# A nanobody against bacterial ribosomal protein bL21

The binder covers a patch of strands and adjoining loops in the N-terminal half of bL21, a protein of the bacterial large ribosomal subunit. Valines and leucines make up much of this surface, alongside polar and charged side chains.

Target sequence: MYAVVVTGGKQYRVSEGDVVYVEKLNAEVESTIELDNVLVVSKDNGELVVGKPVVEGAKVSAKVLAQGKEKKVIVFKYKRKKDYRKKQGHRQAYTKIQIEKINA

Starting nanobody: EVQLVESGGGLVRAGGSLRLSCAASLRIDPFSINIFGWFRQDPGKEREFVAAIFDPGGFTSYPDSVKGRFTISKDNARNAVYLQMNNLKPEDTAVYYCAVIRINWRTRTQSDYWGQGTQVTVSS

The predicted pose of the binder on its target:
Amino acid sequence: MYAVVVTGGKQYRVSEGDVVYVEKLNAEVESTIELDNVLVVSKDNGELVVGKPVVEGAKVSAKVLAQGKEKKVIVFKYKRKKDYRKKQGHRQAYTKIQIEKINA
Amino acid sequence: EVQLVESGGGLVRAGGSLRLSCAASLRIDPFSINIFGWFRQDPGKEREFVAAIFDPGGFTSYPDSVKGRFTISKDNARNAVYLQMNNLKPEDTAVYYCAVIRINWRTRTQSDYWGQGTQVTVSS
């Protein structure tokens, strides 16, 4: 079973137990959240439930594992310290979650 | 506008194989998901879901009646969706339709697009 959900203006395909990095959510680490903007559910028997545009009553619960910011990718182990001062404003905040339950 | 054109239908003996193709001209939209699917319909019956592939993501879904025998795939370079049908049975006889279900989650709209259908006949 999996679901397609939208949060923070982005779409994610999720299954129970998945660890997903999503757009920042205002939630405490270790808390449980619900994602209720569910567009599609694919059940284990192959049945598709397609939203019009959302699947009414569908919810995805997840545990917040961490809050963070995207780090610049460094091509190799050596850092280029001269570049990063002016680029700090472009780091994207994210929330790390683990999908606990898809209720459809 | 989305245009869907099916091909590859025909007559085949039970146990045989066919490959259906669907040319799918689709405008890219970052705020949508697209579900490319195959459906089939016998005269006098309701349309039956057969296979789906998601864009983005490439995930697939099949009902138990065809799982393991049918495979959906998508070739983005050719704008084509395929249905490989193996170990065909007489009960697979139907008109097969290519379809796209588009959900735009920003505008909160759903649109369905259907092809004209292609006949598949499986003789015993």
């Amino acid at each position: 079973m999996y679901a397609v959900v939208v949060t923070g203006g982005k779409q994610y395909r999720v299954s129970e137990g998945d660890v997903v990095y999503v757009e920042k959510l205002n939630a405490e680490v270790e808390s449980t959240i619900e994602l209720d903007n569910v567009l599609v559910v694919s059940k284990d028997n192959g049945e598709l439930v397609v939203g019009k545009p959302v699947v009414e009553g569908a919810k995805v619960s997840a545990k917040v594992l961490a809050q963070g910011k995207e780090k610049k990718v460094i091509v190799f182990k050596y850092k280029r310290k001269k570049d990063y001062r002016k680029k700090q404003g472009h780091r994207q905040a994210y929330t790390k979650i683990q999908i606990e339950k898809i209720n459809a | 506008e989305v245009q869907l054109v099916e091909s590859g239908g025909g007559l085949v003996r039970a146990g045989g194989s066919l490959r259906l193709s669907c040319a799918a001209s689709l405008r890219i939209d970052p705020f949508s998901i697209n579900i490319f699917g195959w459906f089939r319909q016998d005269p006098g019956k309701e349309r039956e879901f057969v296979a789906a592939i998601f864009d983005p993501g490439g995930f697939t879904s099949y009902p138990d009646s065809v799982k393991g025998r049918f495979t959906i795939s998508k070739d983005n370079a050719r704008n084509a969706v395929y249905l490989q049908m193996n170990n065909l049975k007489p009960e697979d006889t139907a008109v097969y339709y290519c379809a796209v279900i588009r959900i735009n989650w920003r505008t909160r709209t759903q649109s369905d697009y259907w092809g004209q259908g292609t006949q598949v006949t499986v003789s015993s």

All structures and binding outcomes here come from computation, and none has been measured. Numbering is sequential along each chain, without an antibody scheme. Each round makes replacements in the template, the best design so far, and is compared with it. Residues belong to the binder unless marked as the target's.

## Round 1: S32L, F54M, I103V, R108K

Together, S32L, F54M, I103V and R108K leave the nanobody a weaker predicted binder. In the template, F54 (CDR2) rests on target V40 and L48, and I103 (CDR3) on target L39, V50 and P53. S32 grazes target Q11, while R108 lies against target P53. The variant has no reliable pose, and no single replacement can be blamed.

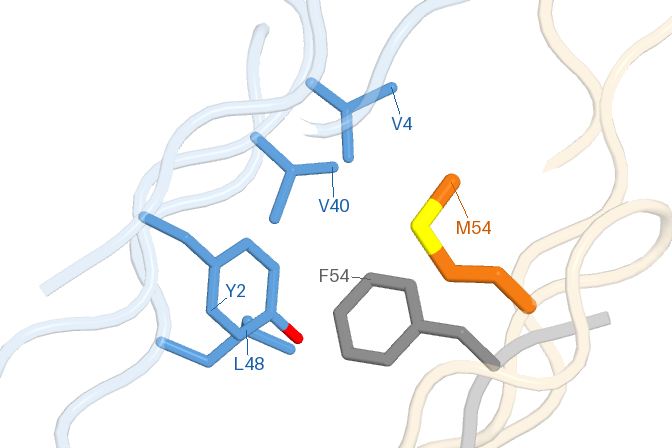
F54M near target Y2, V4, V40 and L48, with the old side chain gray, the new one orange and target residues blue. Each close-up shows one of several predicted models, with close polar atoms joined by dashes; only those that persist from model to model count as bonds in the text.

## Round 2: I35F

Our calculations indicate that I35F disfavors complex formation. I35, in CDR1, sits against target V50. A phenyl ring may be too bulky here, although the variant cannot be placed well enough to check.

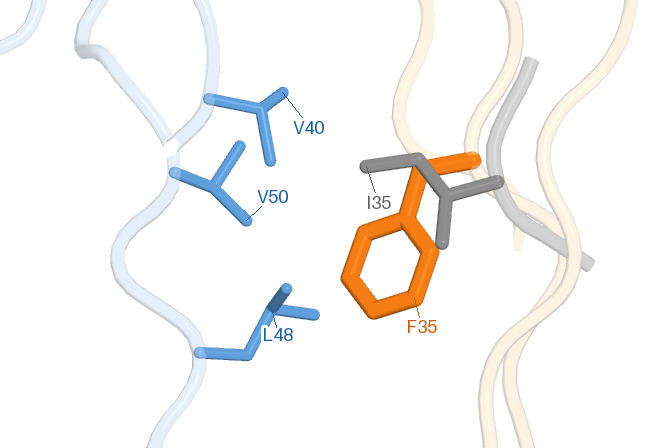
I35F with target V40, L48 and V50.

## Round 3: F54Y

F54Y is predicted to weaken binding. It adds a hydroxyl to the ring that contacts target V40 and L48. The new pose is uncertain, but a polar group plausibly fits poorly among these hydrocarbon side chains.

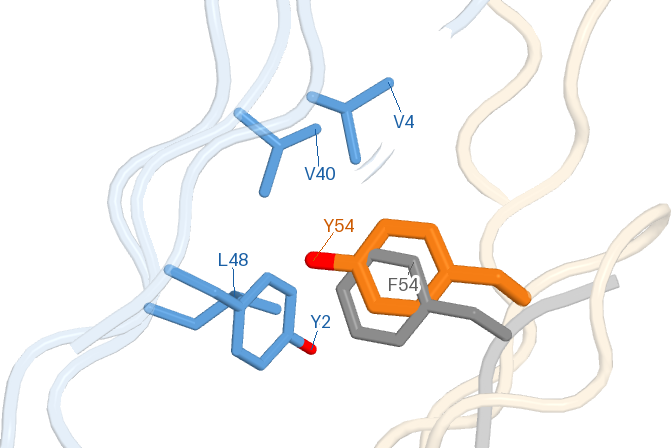
F54Y with target Y2, V4, V40 and L48.

## Round 4: S32G, F54Q, S61T, R108L

S32G, F54Q, S61T and R108L yield a weaker binder in the model. Position 54 again turns more polar, and a methyl group is added to S61 (CDR2), which hydrogen-bonds to target S42 and the backbone of target G46. Either could matter, but the combined change and lack of a dependable pose leave the cause open.

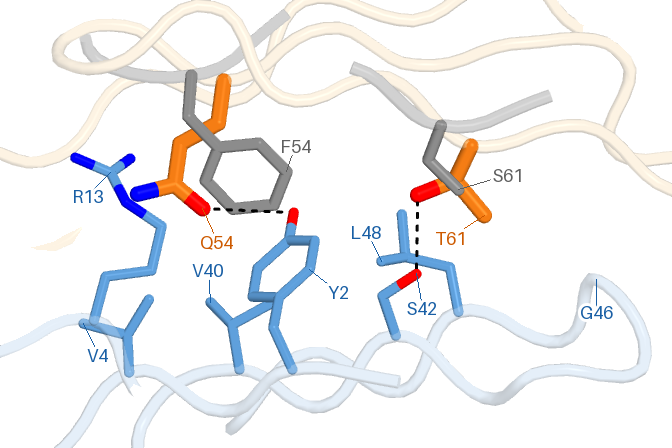
F54Q and S61T amid target Y2, V40, S42, G46 and L48.

## Round 5: T109L

The calculations suggest that T109L works against complex formation. T109, in CDR3, only brushes target P53, and the leucine variant finds no convincing pose. The contacts do not explain the loss.

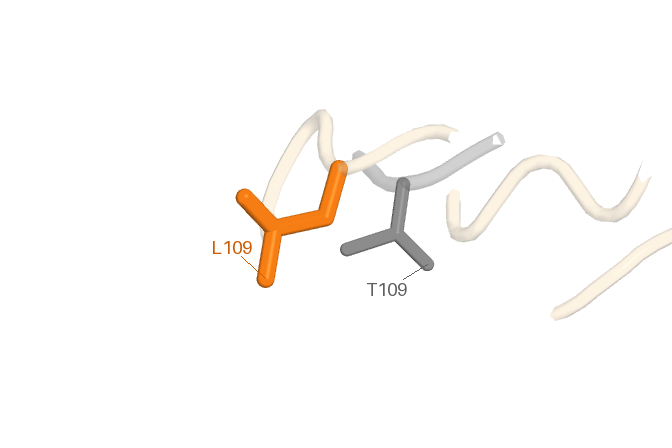
T109L, with no target residue near enough to draw.

## Round 6: T109G

T109G is expected to weaken binding, and its placement is also uncertain. Since a larger and a smaller residue both fare worse, threonine may help shape CDR3 more than it engages the target.

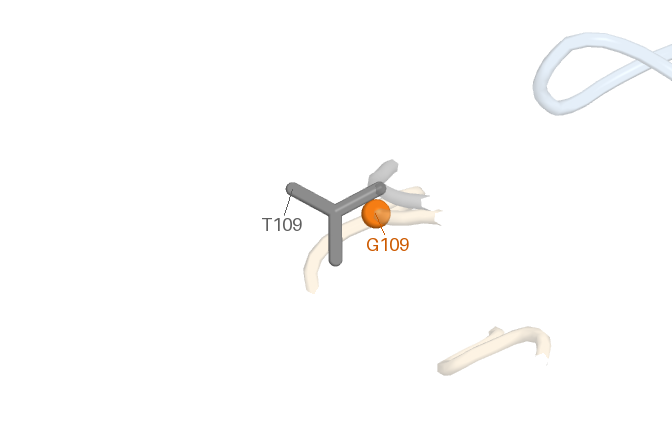
T109G, with no target residue in drawing range.

## Round 7: I103T

I103T leaves a weaker predicted binder. Threonine shortens the side chain and brings a hydroxyl to the nonpolar patch of target L39, V50 and P53. No trustworthy pose emerges, but this result and the valine in round 1 are consistent with a need for isoleucine's hydrophobic bulk.

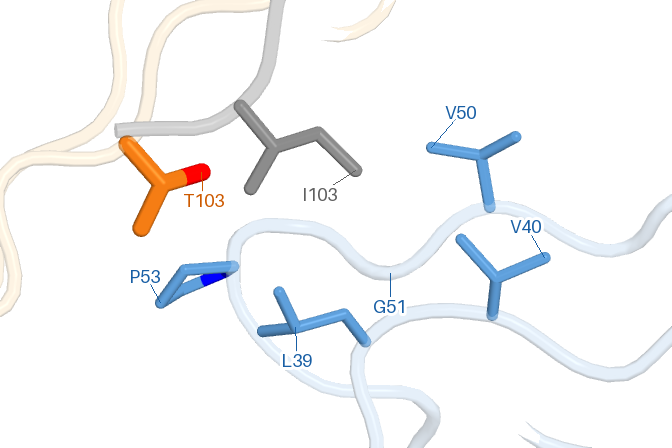
I103T with target L39, V40, V50, G51 and P53.

## Round 8: I33L

Our calculations indicate that I33L strongly favors complex formation. In CDR1, isoleucine contacts target V4, Q11 and L39; leucine keeps V4 and L39, and the T60 backbone gains a hydrogen bond to target Y2. Moving the side chain's branch outward may let the binder seat better, though the contact changes are modest for so large a gain. This variant becomes the template.

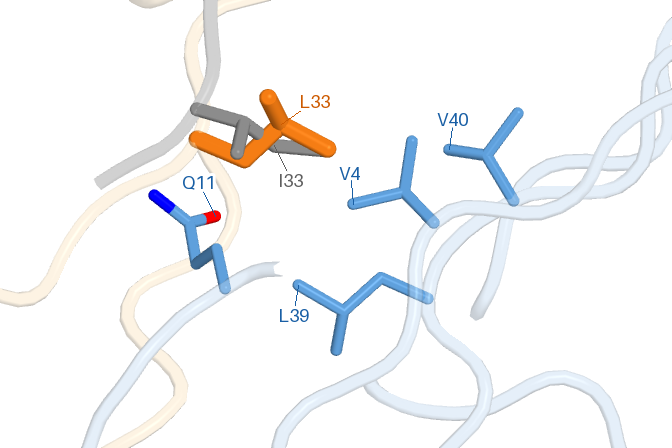
I33L with target V4, Q11, L39 and V40.

## Round 9: I35R, I101L, W105T, T109I

I35R, I101L, W105T and T109I are predicted to weaken binding sharply, and no credible pose results. A charge arrives beside target V50. CDR3 loses the W105 ring, which covers target V6, G9, Q11 and L39 and hydrogen-bonds to Q11. Both changes look costly, but they cannot be separated from those at the lightly engaged I101 and T109.

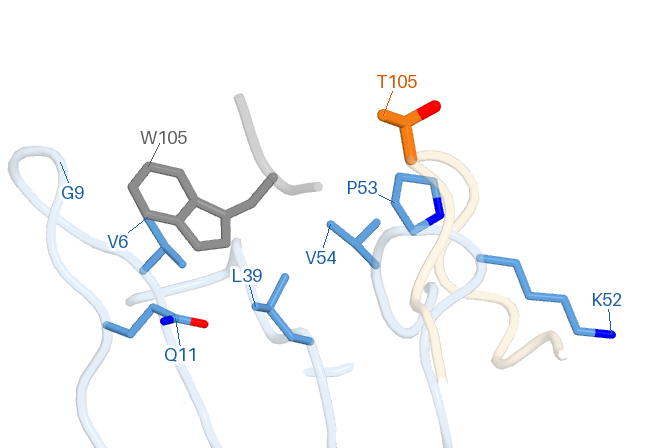
W105T, laid onto the earlier design's pose, with target V6, G9, Q11 and L39.

## Round 10: F59G

F59G leaves the nanobody about as good a binder in the model. The CDR2 ring lies on target Y2 and R13, which glycine hardly reaches. New contacts, F54 with target Y2 and I101 with target V50, may compensate, although D64 leaves target N45. The template is unchanged.

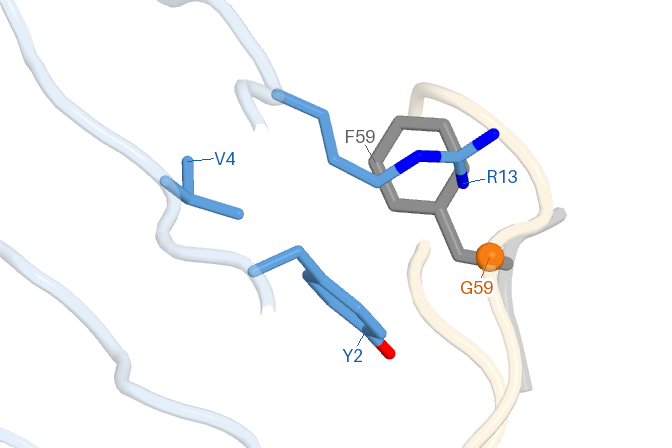
F59G with target Y2, V4 and R13.

## Round 11: T60S, R108K

By our calculations, T60S with R108K is roughly neutral toward complex formation. The backbone hydrogen bond from position 60 to target Y2 fades to a slight contact, and lysine, like arginine, only skims target P53. These conservative replacements seem tolerated, but are not kept.

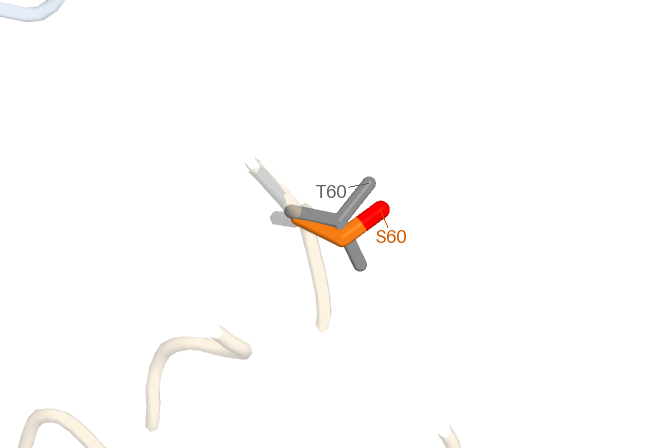
T60S, with no target residue close enough to show.

## Round 12: G57D

G57D has little predicted effect on binding. Glycine makes no lasting contact, whereas aspartate in this CDR2 position forms a salt bridge with target R13. F54 and S61 engage target Y2, and I101 meets target V50. However, hydrogen bonds from T60 to target Y2 and from S61 to target S42 disappear, perhaps cancelling the gains. The template stays.

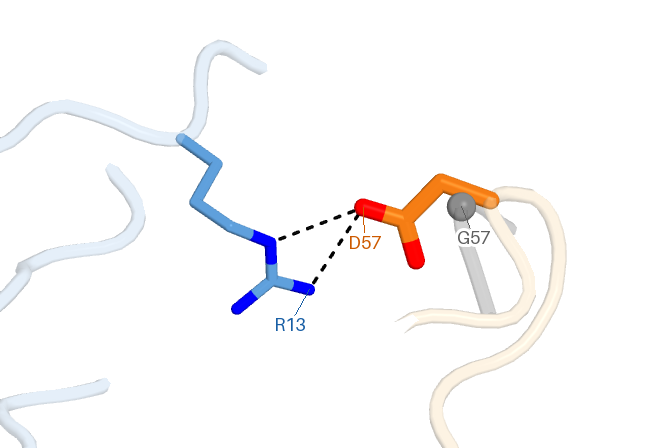
G57D with target R13.

## Round 13: P56L, W105Y

P56L and W105Y together give a weaker computed binder. In CDR2, leucine settles on target V4 and Q11, where proline only grazed Q11. Tyrosine preserves most of tryptophan's contacts, including the hydrogen bond to target Q11, but misses target G9. Added packing, including I101 on target V50, does not bring a gain, and the contacts offer no clear cause for the decline.

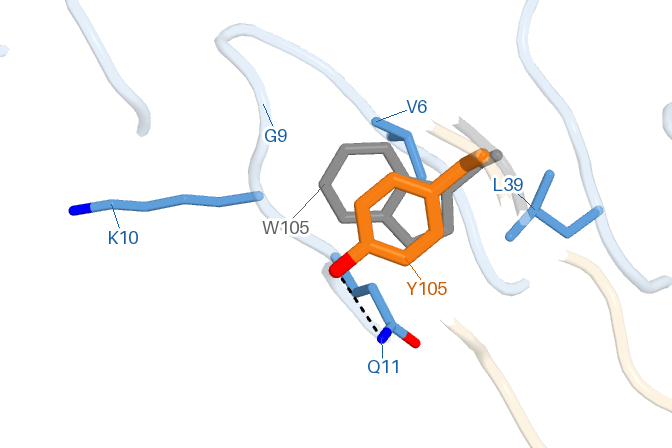
W105Y with target V6, G9, K10, Q11 and L39.

## Round 14: A52P, P56G

The calculations indicate that A52P with P56G strongly disfavors complex formation. Proline at 52 presses on target L48, which alanine scarcely reached, while glycine at 56 loses touch with the target. F54 shifts from target L48 toward Y2, and the T60 hydrogen bond is lost. Stiffening one backbone position and loosening another may distort CDR2, outweighing new contacts with target V40 and R13.

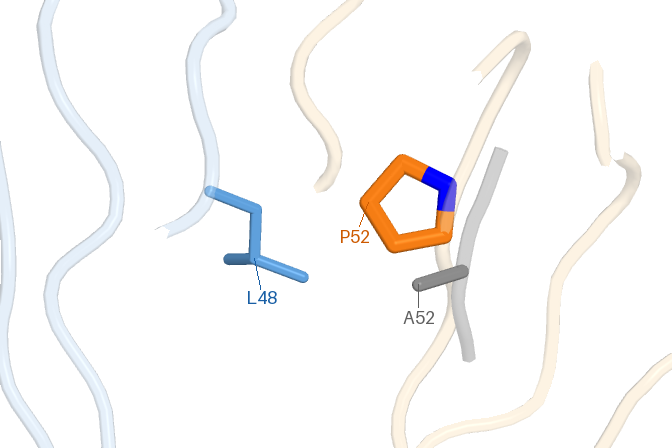
A52P with target L48.

## Round 15: S32T, L33I, F59V, S61R

S32T, L33I, F59V and S61R are expected to weaken binding greatly. The set reverses round 8 and puts a long, charged side chain where S61 hydrogen-bonds to target S42. The reversal is a likely contributor, but the pose is unresolved and the effects cannot be apportioned.

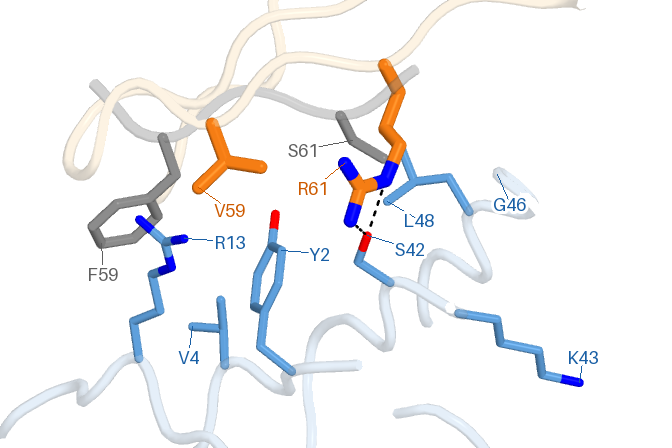
S61R and F59V amid target Y2, R13, S42, G46 and L48.

## Round 16: F54L, P56L, G57D, W105Y

F54L, P56L, G57D and W105Y leave the nanobody a stronger predicted binder. Position 54 trades target V40 and L48 for Y2, while I35 picks up V40. L56 rests on target Q11, and D57 forms its salt bridge with target R13. Y105 covers target V6, Q11 and L39, without tryptophan's hydrogen bond. S61 takes over from T60 in bonding to target Y2.

G57D was neutral alone, and P56L with W105Y was unfavorable. The smaller L54 may let these residues settle differently, but it is never tested alone. All four enter the template.

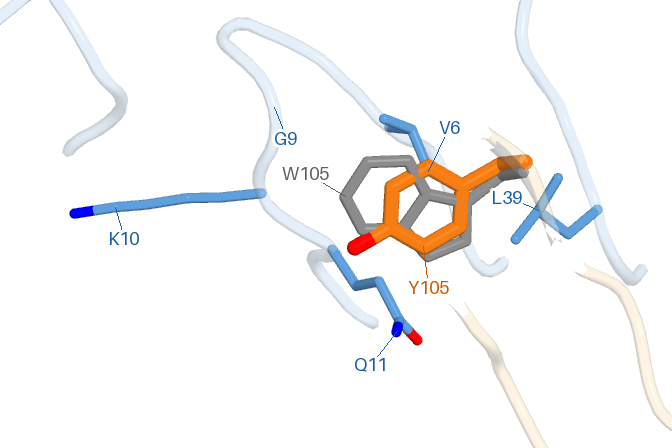
W105Y beside target V6, G9, K10, Q11 and L39.

## Round 17: F31Y

Our calculations find F31Y essentially neutral toward complex formation. Neither ring makes a persistent target contact from this CDR1 position, so the hydroxyl apparently has little to add. It is not retained.

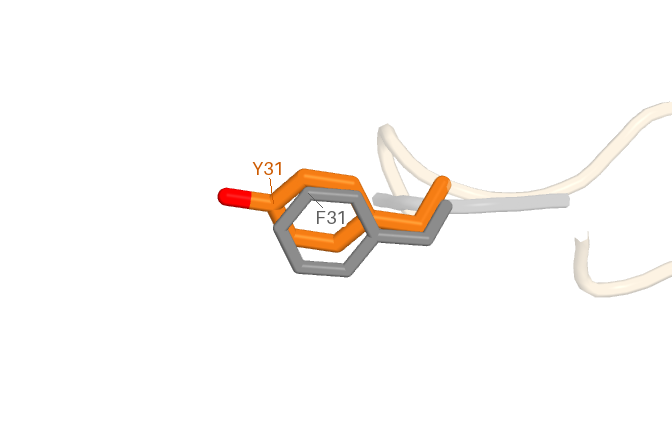
F31Y, with no target residue near enough to appear.

## Round 18: F59G, Q110R

F59G with Q110R is predicted to improve binding. In CDR3, arginine keeps glutamine's contact with target K52 and adds hydrogen bonds to the backbone of target V50 and G51, as suits a long donor side chain. Glycine largely vacates target Y2 and R13, L56 reaches target Y12, and T60 replaces S61 in bonding to target Y2. F59G was neutral in round 10, which points toward Q110R, but the template differed then. Both are kept.

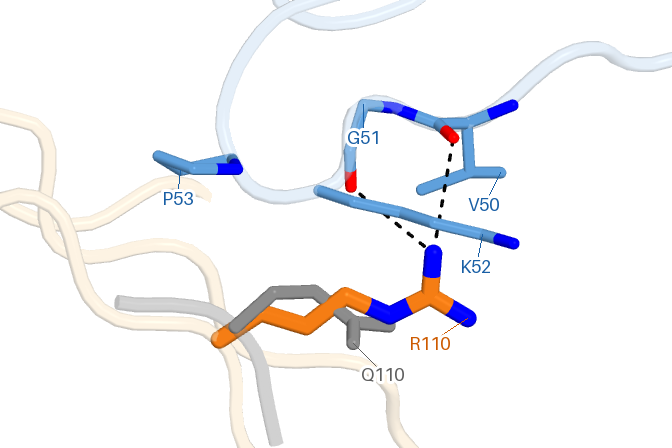
Q110R with target V50, G51, K52 and P53.

## The final design

The round 18 variant is the best overall, carrying I33L, F54L, P56L, G57D, F59G, W105Y and Q110R. It has a confidently modelled interface and is predicted to bind far better than the starting nanobody.

Final sequence: EVQLVESGGGLVRAGGSLRLSCAASLRIDPFSLNIFGWFRQDPGKEREFVAAILDLDGGTSYPDSVKGRFTISKDNARNAVYLQMNNLKPEDTAVYYCAVIRINYRTRTRSDYWGQGTQVTVSS

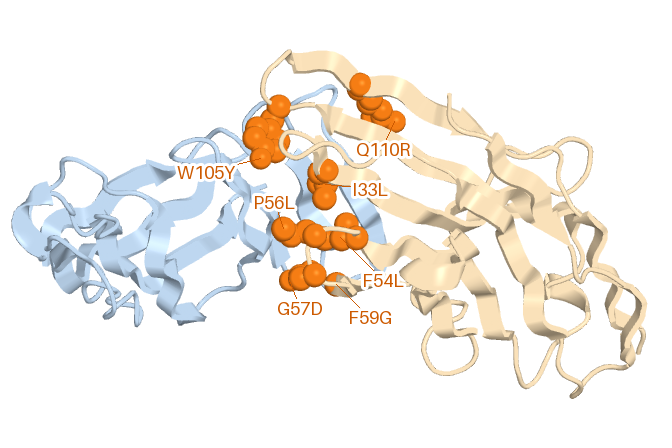
The final complex, with the target pale blue, the binder pale orange and side chains that differ from the start as orange spheres.

## What the target wants from a binder

The predictions favor closely fitted nonpolar side chains over the target's V4, L39, V40 and V50. Leucine at 33 has the clearest individual support, followed by retaining isoleucine at 35 and 103. F49 covers target L48, and an aromatic residue at 105 covers target V6, Q11 and L39.

In CDR2, the models favor L54 on target Y2, L56 along target Q11 to R13, and D57 opposite target R13, though only as a set with Y105. Position 59 needs no ring. The favored design also uses S61 to hydrogen-bond with target S42, and R110 to reach the backbone of target V50 and G51.

The predictions argue against extra bulk at 35, polar groups at 54 or 103, replacing T109, and pairing A52P with P56G. An added contact does not ensure better computed binding, so replacements are best judged together with their neighbors.